A phenylalanine sits on a loop of the citrate lyase acyl carrier protein from Pectobacterium carotovorum subsp. carotovorum, beside strands that mix aliphatic and charged side chains. This surface is the target for an antibody Fv. None of the antibodies described here has been made or assayed, so their structures and binding effects are all predictions.

Target sequence: MKIVKESLAGTFESSDLLVKVAPADGKLTVVINSEVMKQFGHQIKQVVNETLAALGVQEGTIIVDDKGALDCVIRARVQSAVLRATDGQQIEWETL

Starting Fv: VH: QVQLQESGPGLVKPSQTLSLTCSFSGFSVSEDYVSMGWIRQPSGKGLEWLAYIDFEGGKTYNPSLKSRLTISKDTSKNQVSLKITSVTAADTAVYFCARDFFSGFDYWGQGTLVTVSS VL: DIQMTQSTSSLSASVGDRVTITCRASQRISKKVAWYQQKPGKAVKLLIYYTEILDSGVPSRFSGSGSGTDYTLTISSLQQEDFATYFCQQDSRRRFTFGQGTKLEIK

Modelled complex:
Amino acid sequence: MKIVKESLAGTFESSDLLVKVAPADGKLTVVINSEVMKQFGHQIKQVVNETLAALGVQEGTIIVDDKGALDCVIRARVQSAVLRATDGQQIEWETL
Amino acid sequence: QVQLQESGPGLVKPSQTLSLTCSFSGFSVSEDYVSMGWIRQPSGKGLEWLAYIDFEGGKTYNPSLKSRLTISKDTSKNQVSLKITSVTAADTAVYFCARDFFSGFDYWGQGTLVTVSS
Amino acid sequence: DIQMTQSTSSLSASVGDRVTITCRASQRISKKVAWYQQKPGKAVKLLIYYTEILDSGVPSRFSGSGSGTDYTLTISSLQQEDFATYFCQQDSRRRFTFGQGTKLEIK
């Protein structure tokens, strides 16, 4: 999928996260901030990168601000932010 | 395209309430995620944050001014308002509204000058 | 409250110079730091957000960095249109503080 506009998903609540995506040509930038970064930062980064790979995202800026979300919530918010930022004709439902 | 426009009284007498309105339009993503701030700049001085209303309706205020400030949002009109009570000459400034989209104030209005004078 | 200090209020430079503007927080803060450009008669412009990310349409000669208490904006090769006032800003729990500003002037 290609990110073609800015999008935001999530909330400010505990056990949730905010995800922003924005277009960027020729570069994928993933920035992760978390209240539990020191203990779980590796796992959060892995979930985010796996979710982006499954969606076929190769370009863009993705910013994650996590407040202790479960992996399934992280995956859901990244998916939602990316899908809102793409052309609807590019959705691959099998990979979600 | 994103547009922000401040509207205010221009001139206000001391001790009165200053009321400002920010009208916004042209957001390319869901308006459910509209967060807005108010910032002021006295002539020849720096930027001072006043108030913020997030997309969930949560409100924060500059602690130095908190007792005098009220921010509100009318989503049906795409407007955010700021009231400042008991104004003095120190409240003379250019007042800006600005959009926050998770990452900083990415769009600013041109500002409206408010003068507090007898 | 968190204070943001830009120790240099005015800086003179020539076109083509590398310029660094610094901002120090009164305590450790998250990476939610932004940089703004202000010119007379123009809307305030976001340059950098989240410490290091360029806003859309911002020239690549601008860059940001920092962590903890120390944050910087760098212009790698100064252009004529870059003479302006620059502000840093922090966001902690949706409460915001701006630095005092640094005016960048033609030498």
């Amino acid at each position: 999928m290609k990110i073609v506009k800015e999008s935001l998903a999530g909330t400010f609540e505990s056990s949730d996260l905010l995800v922003k995506v924005a277009p960027a040509d020729g570069k994928l930038t993933v920035v992760i901030n978390s209240e539990v970064m020191k203990q779980f930062g590796h796992q959060i980064k892995q979930v985010v990168n796996e979710t982006l790979a499954a969606l076929g995202v190769q370009e863009g800026t993705i910013i994650v601000d996590d407040k202790g979300a479960l992996d399934c919530v992280i995956r859901a918010r990244v998916q939602s932010a990316v899908l809102r930022a793409t052309d609807g004709q590019q959705i691959e439902w099998e990979t979600l | 395209q994103v547009q922000l426009q401040e509207s205010g009284p221009g001139l206000v007498k001391p001790s009165q309430t200053l009321s400002l309105t920010c009208s916004f339009s042209g957001f390319s993503v869901s308006e459910d995620y509209v967060s807005m701030g108010w910032i002021r700049q006295p002539s020849g001085k720096g930027l001072e944050w006043l108030a913020y209303i997030d997309f969930e309706g949560g409100k924060t205020y500059n602690p130095s001014l908190k007792s005098r400030l009220t921010i509100s949002k009318d989503t049906s009109k795409n407007q955010v308002s700021l009231k400042i009570t008991s104004v003095t000459a120190a409240d003379t400034a250019v007042y800006f509204c600005a959009r926050d989209f998770f990452s900083g104030f990415d769009y600013w209005g041109q500002g409206t000058l408010v003068t507090v004078s007898s | 409250d968190i204070q943001m200090t830009q120790s240099t209020s005015s800086l003179s430079a020539s076109v083509g110079d590398r310029v660094t503007i610094t901002c120090r927080a009164s305590q450790r803060i998250s990476k939610k730091v932004a940089w703004y450009q202000q010119k007379p008669g123009k809307a305030v412009k976001l340059l950098i957000y989240y410490t290091e990310i360029l806003d859309s349409g911002v020239p690549s000669r601008f860059s940001g960095s920092g962590s903890g208490t120390d944050y910087t904006l760098t212009i790698s090769s100064l252009q004529q249109e870059d003479f302006a006032t620059y502000f840093c800003q922090q966001d902690s729990r949706r409460r915001f503080t701006f630095g005092q500003g640094t005016k960048l002037e033609i030498k």

Numbering is sequential along each chain and follows no antibody scheme. Antibody residues are marked heavy or light, and all others belong to the target. Each variant is built on and compared with the template, the best design so far.

The first variant carries light R94G, replacing a CDR-L3 arginine that rests against target F12. Predicted binding is essentially unchanged, and the starting Fv remains the template. Glycine loses the F12 contact, which may be dispensable or offset by a new salt bridge between heavy E31 and target R84.

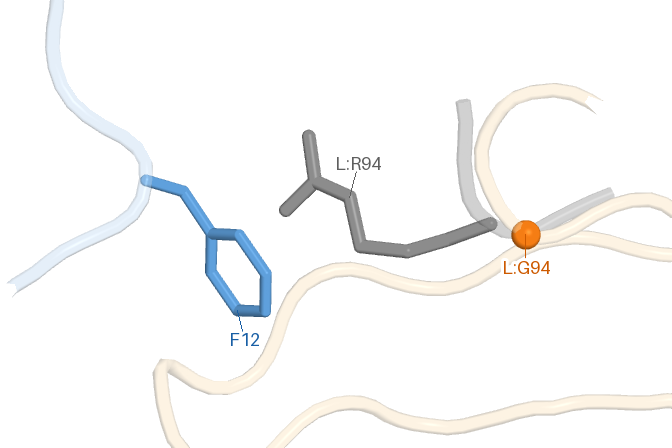
Light R94G beside target F12, with the old side chain in gray, the new residue in orange and the target in blue. These views use one predicted model apiece and draw its polar contacts as dashes; some don't hold up in repeat predictions, and the text doesn't count them.

The next variant combines heavy V29L, D32S, Y33E and D106Q. Heavy Y33 touches target L8 and A9 and hydrogen-bonds to R84 and the G10 backbone, heavy D106 lies near target E6, and the other two make no stable contact. The set is predicted to boost binding and becomes the template. Heavy E33 keeps the L8 contact, heavy Q106 grazes E6, and heavy F102 shifts toward target V21 and A22. Relief of repulsion from E6 plausibly helps, although no mutation is isolated.

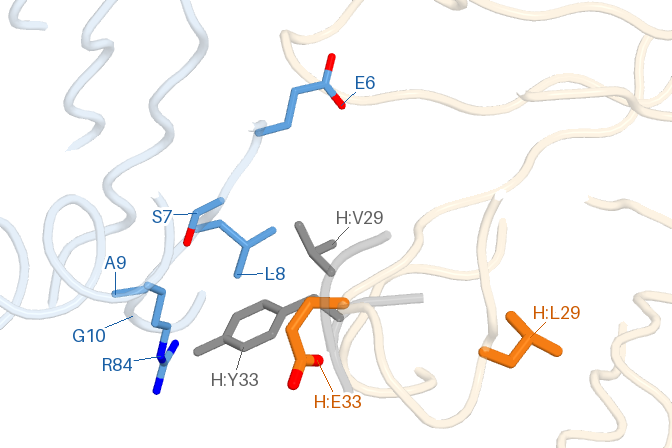
Heavy Y33E and V29L with target E6, S7, L8, A9, G10 and R84.

Heavy D100E lengthens a CDR-H3 acid that has no steady partner on the target. Predicted binding is slightly stronger, and the mutation is kept. The glutamate forms a salt bridge with target K20, probably because its extra methylene brings the charge within reach, and heavy Q106 gains a hydrogen bond to target E6.

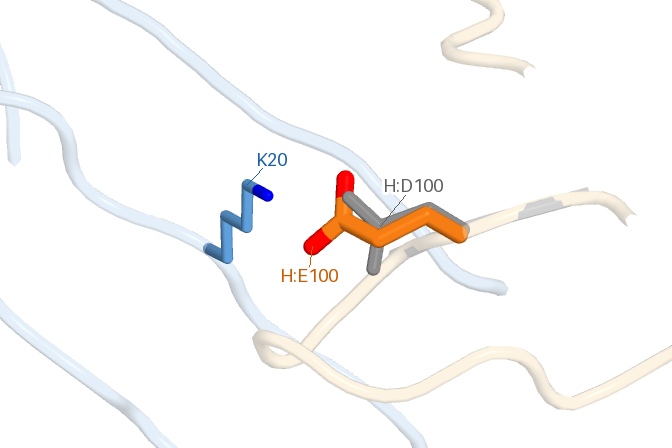
Heavy D100E with target K20.

Heavy F102L replaces a ring that lies across target K20, V21, A22, T61 and I63. This is predicted to diminish binding greatly, so phenylalanine stays. Leucine reaches only K20 and I63, and neighboring CDR-H3 residues lose polar bonds to target E6 and K20. The broad ring seems both to cover this patch and to hold its loop in position.

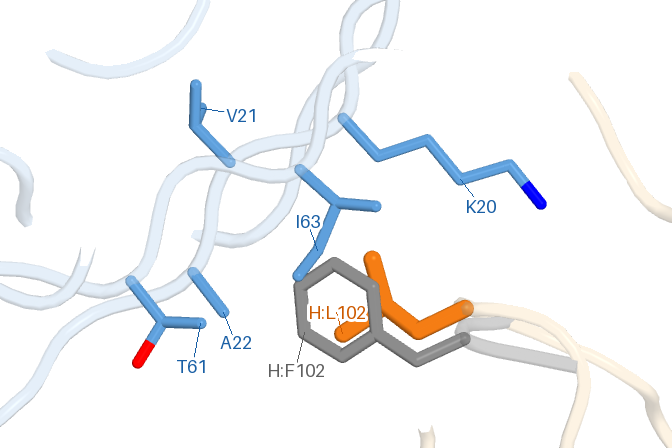
Heavy F102L with target K20, V21, A22, T61 and I63.

In CDR-H2, heavy D54L changes an aspartate that packs against target F12. Predicted binding is weaker, and the template stands. Although hydrophobic, the leucine finds no lasting contact, while heavy F55 loses target F12 and L18. The aspartate may support a loop shape that presents the adjacent ring.

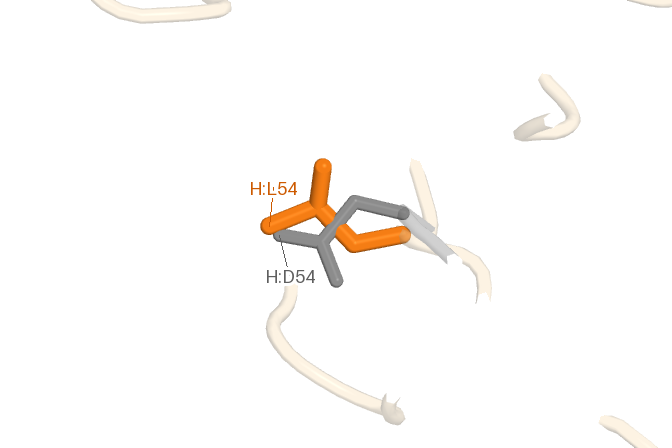
Heavy D54L, with the old antibody overlaid on the new pose and no target residue near enough to draw.

Heavy F101K and Q106L come together with light R93N and R94M. Heavy F101 touches target E6 and K20 and bonds to K20 through its backbone, while heavy Q106 hydrogen-bonds to E6. Light R94 meets target F12, and light R93 has no regular partner. Predicted binding is much weaker, and the variant is dropped. Heavy K101 forms a salt bridge with E6, light N93 bonds to target K67 and light M94 retains F12. However, heavy K101 leaves K20, heavy L106 is disengaged and heavy R99 loses its bridge to E6. Removing the ring is one plausible cause among several.

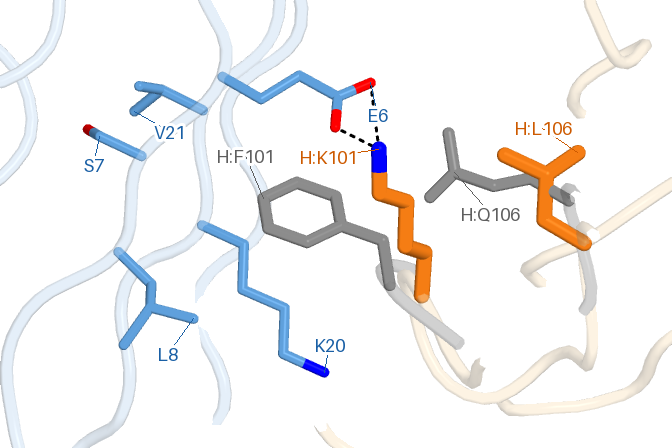
Heavy F101K and Q106L with target E6, S7, L8, K20 and V21.

Another variant joins heavy E33N and E56D to light R94G. In the template, heavy E33 touches target L8 and pairs with R84, heavy E56 touches T11, and light R94 touches F12. Predicted binding is about the same, so none is adopted. Heavy N33 keeps L8 and trades the salt bridge for a bond to the target E6 backbone, while the other two lose contact. Extra packing of heavy F101 on target S7 and V21 may compensate.

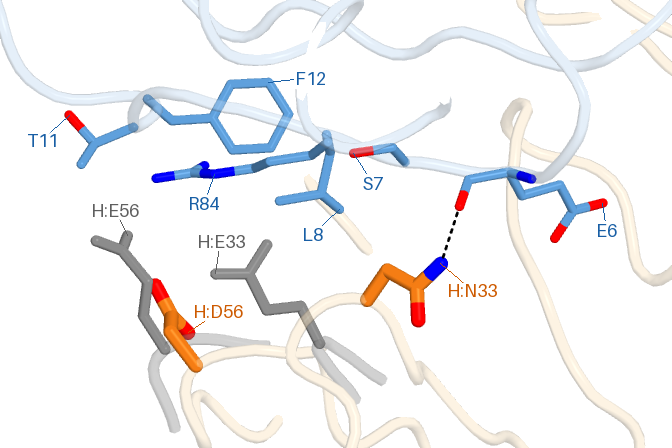
Heavy E33N and E56D with target E6, S7, L8, T11, F12 and R84.

Heavy E31S, E33D and Q106D alter, respectively, a residue without stable contact, the partner of target L8 and R84, and the hydrogen-bond donor to target E6. Together they are predicted to diminish binding and are discarded. Heavy S31 remains unengaged, heavy D33 keeps L8 but loses R84, and heavy D106 returns a negative charge to the vicinity of E6. That repulsion is a likely contributor, though it is not tested alone.

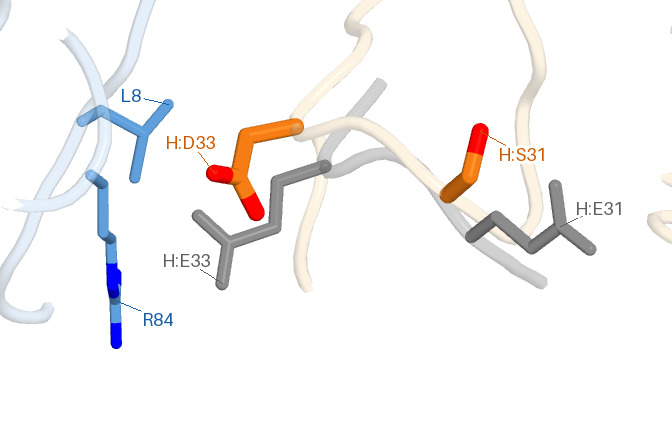
Heavy E33D and E31S with target L8 and R84.

Heavy D54W is next combined with light Y49W, R93K and R94Y. Heavy D54 and light R94 both contact target F12, light Y49 in the framework contacts I63, and light R93 has no steady contact. The outcome is much weaker predicted binding, and the template is retained. Heavy W54 and light Y94 each reach target F12, L18 and K20 and add hydrogen bonds, light W49 adds T61, and light K93 stays free. Meanwhile, heavy F55 loses F12 and L18, suggesting that the bulky rings displace existing packing.

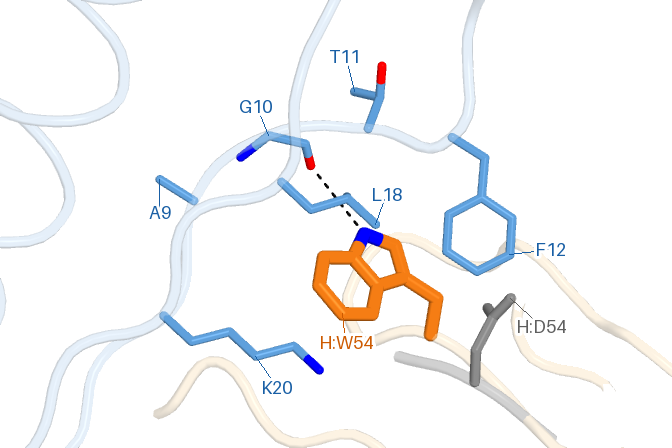
Heavy D54W with target A9, G10, T11, F12, L18 and K20.

Light K31I replaces a CDR-L1 lysine that makes no persistent contact. It is predicted to boost binding slightly and enters the template. The isoleucine only brushes target V31 and N33, and light Y50 loses a hydrogen bond to target D65. A nonpolar side chain may suit this edge of the site, but the contacts offer little explanation.

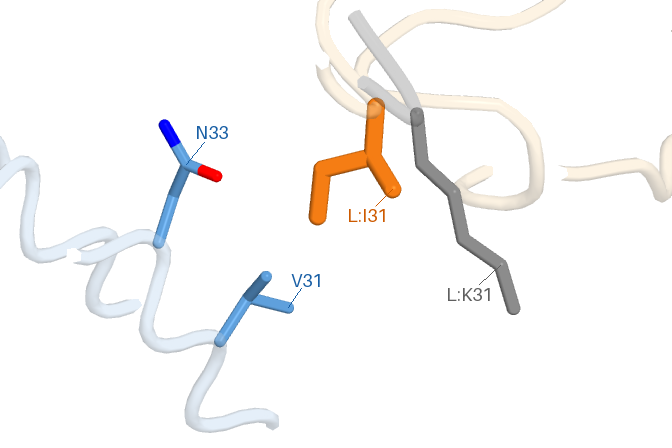
Light K31I with target V31 and N33.

Heavy E33D returns, now with light T51A and D91E. Of the original residues, only heavy E33 engages the target, at L8 and R84. Predicted binding hardly moves, and the template is unchanged. Heavy D33 loses R84 but packs against L8 and bonds to its backbone, while both light positions remain out of contact. The R84 salt bridge therefore appears replaceable.

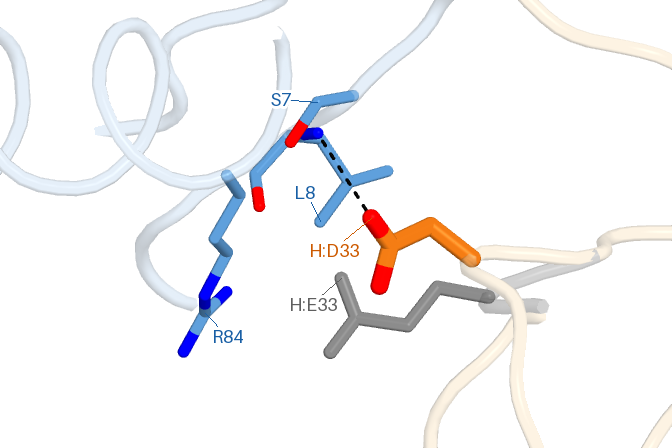
Heavy E33D with target S7, L8 and R84.

Heavy E31P, light S92E and light R93D all change residues with no settled target contact. Predicted binding is stronger, and all three are carried forward. Light D93 forms a salt bridge with target K67, the other two remain unengaged, and heavy L29 comes to rest on target E6. A more acidic CDR-L3 probably complements the lysine, although proline could also help by stiffening CDR-H1.

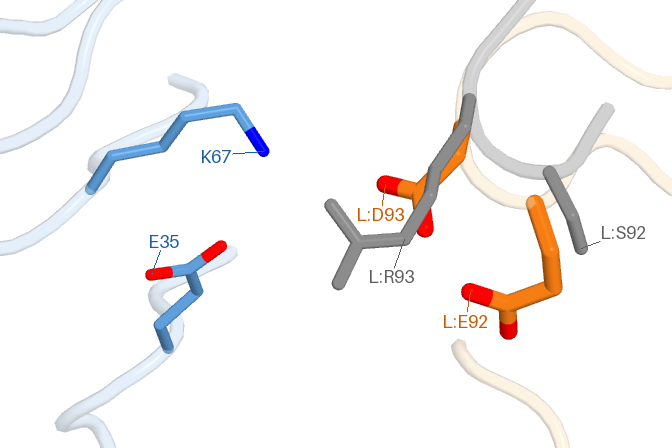
Light R93D and S92E with target E35 and K67.

Heavy F101D puts an acid in place of the ring lying against target E6 and K20. The mutation is predicted to diminish binding sharply and is not kept. The aspartate pairs with K20 but sits near the like-charged E6, and the bridges from heavy E100 to K20 and heavy E33 to target R84 disappear. Between opposite charges, a large neutral side chain may fit better than either an acid or the lysine tried earlier.

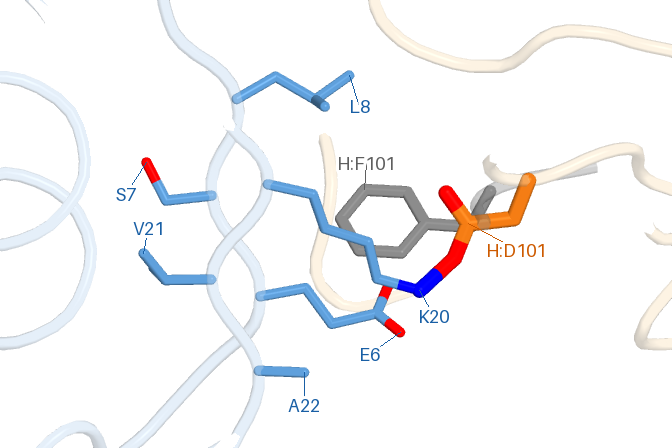
Heavy F101D with target E6, S7, L8, K20, V21 and A22.

Heavy L29V restores the starting residue where leucine now touches target E6. Predicted binding stays level, and leucine is retained. Valine makes the same contact, so either aliphatic side chain seems adequate.

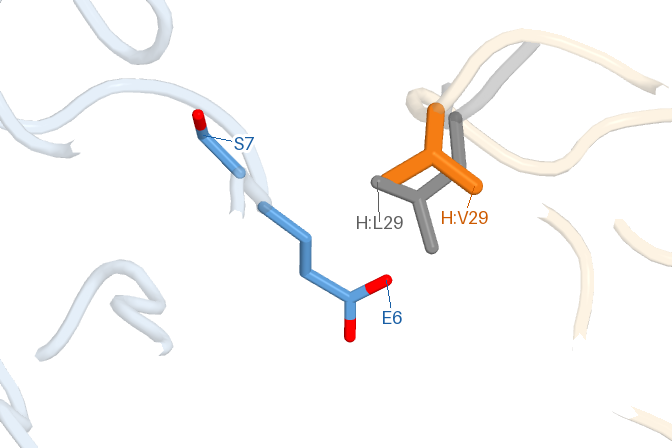
Heavy L29V with target E6 and S7.

The best design overall carries heavy V29L, E31P, D32S, Y33E, D100E and D106Q with light K31I, S92E and R93D. Its predicted binding is much stronger than that of the starting Fv, and its interface is modelled with confidence.

Final Fv: VH: QVQLQESGPGLVKPSQTLSLTCSFSGFSLSPSEVSMGWIRQPSGKGLEWLAYIDFEGGKTYNPSLKSRLTISKDTSKNQVSLKITSVTAADTAVYFCAREFFSGFQYWGQGTLVTVSS VL: DIQMTQSTSSLSASVGDRVTITCRASQRISIKVAWYQQKPGKAVKLLIYYTEILDSGVPSRFSGSGSGTDYTLTISSLQQEDFATYFCQQDEDRRFTFGQGTKLEIK

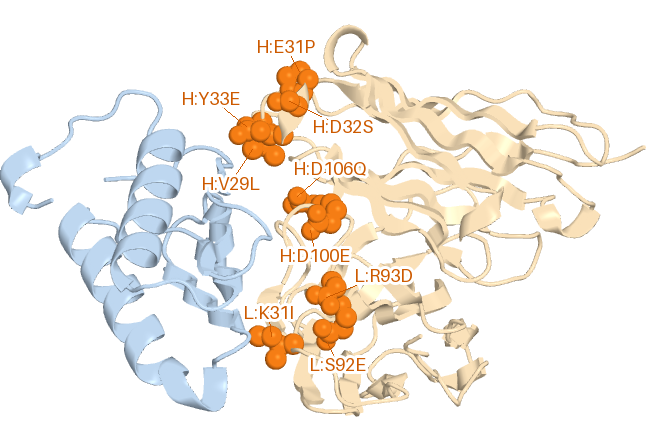
The final complex, with the target in pale blue, the antibody in pale orange and side chains that differ from the start as orange spheres.

The predictions favor an aromatic center in CDR-H3, with heavy F101 against target E6 and K20 and heavy F102 across K20, V21, A22, T61 and I63. Heavy F55, next to a small polar heavy D54, covers target L8, F12 and L18, while light Y49 and Y50 meet I63. Around this packing, the favored designs match the target's charges: acids at heavy 100 and light 93 face K20 and K67, bases at heavy 99 and light 32 face E6 and D65, and neutral glutamine occupies heavy 106. Heavy 29, heavy 33 and light 94 appear more tolerant. The predictions argue against shrinking or charging the central rings, putting acids at heavy 101 or 106 near target E6, and placing larger hydrophobic side chains at heavy 54, even when these bring new contacts.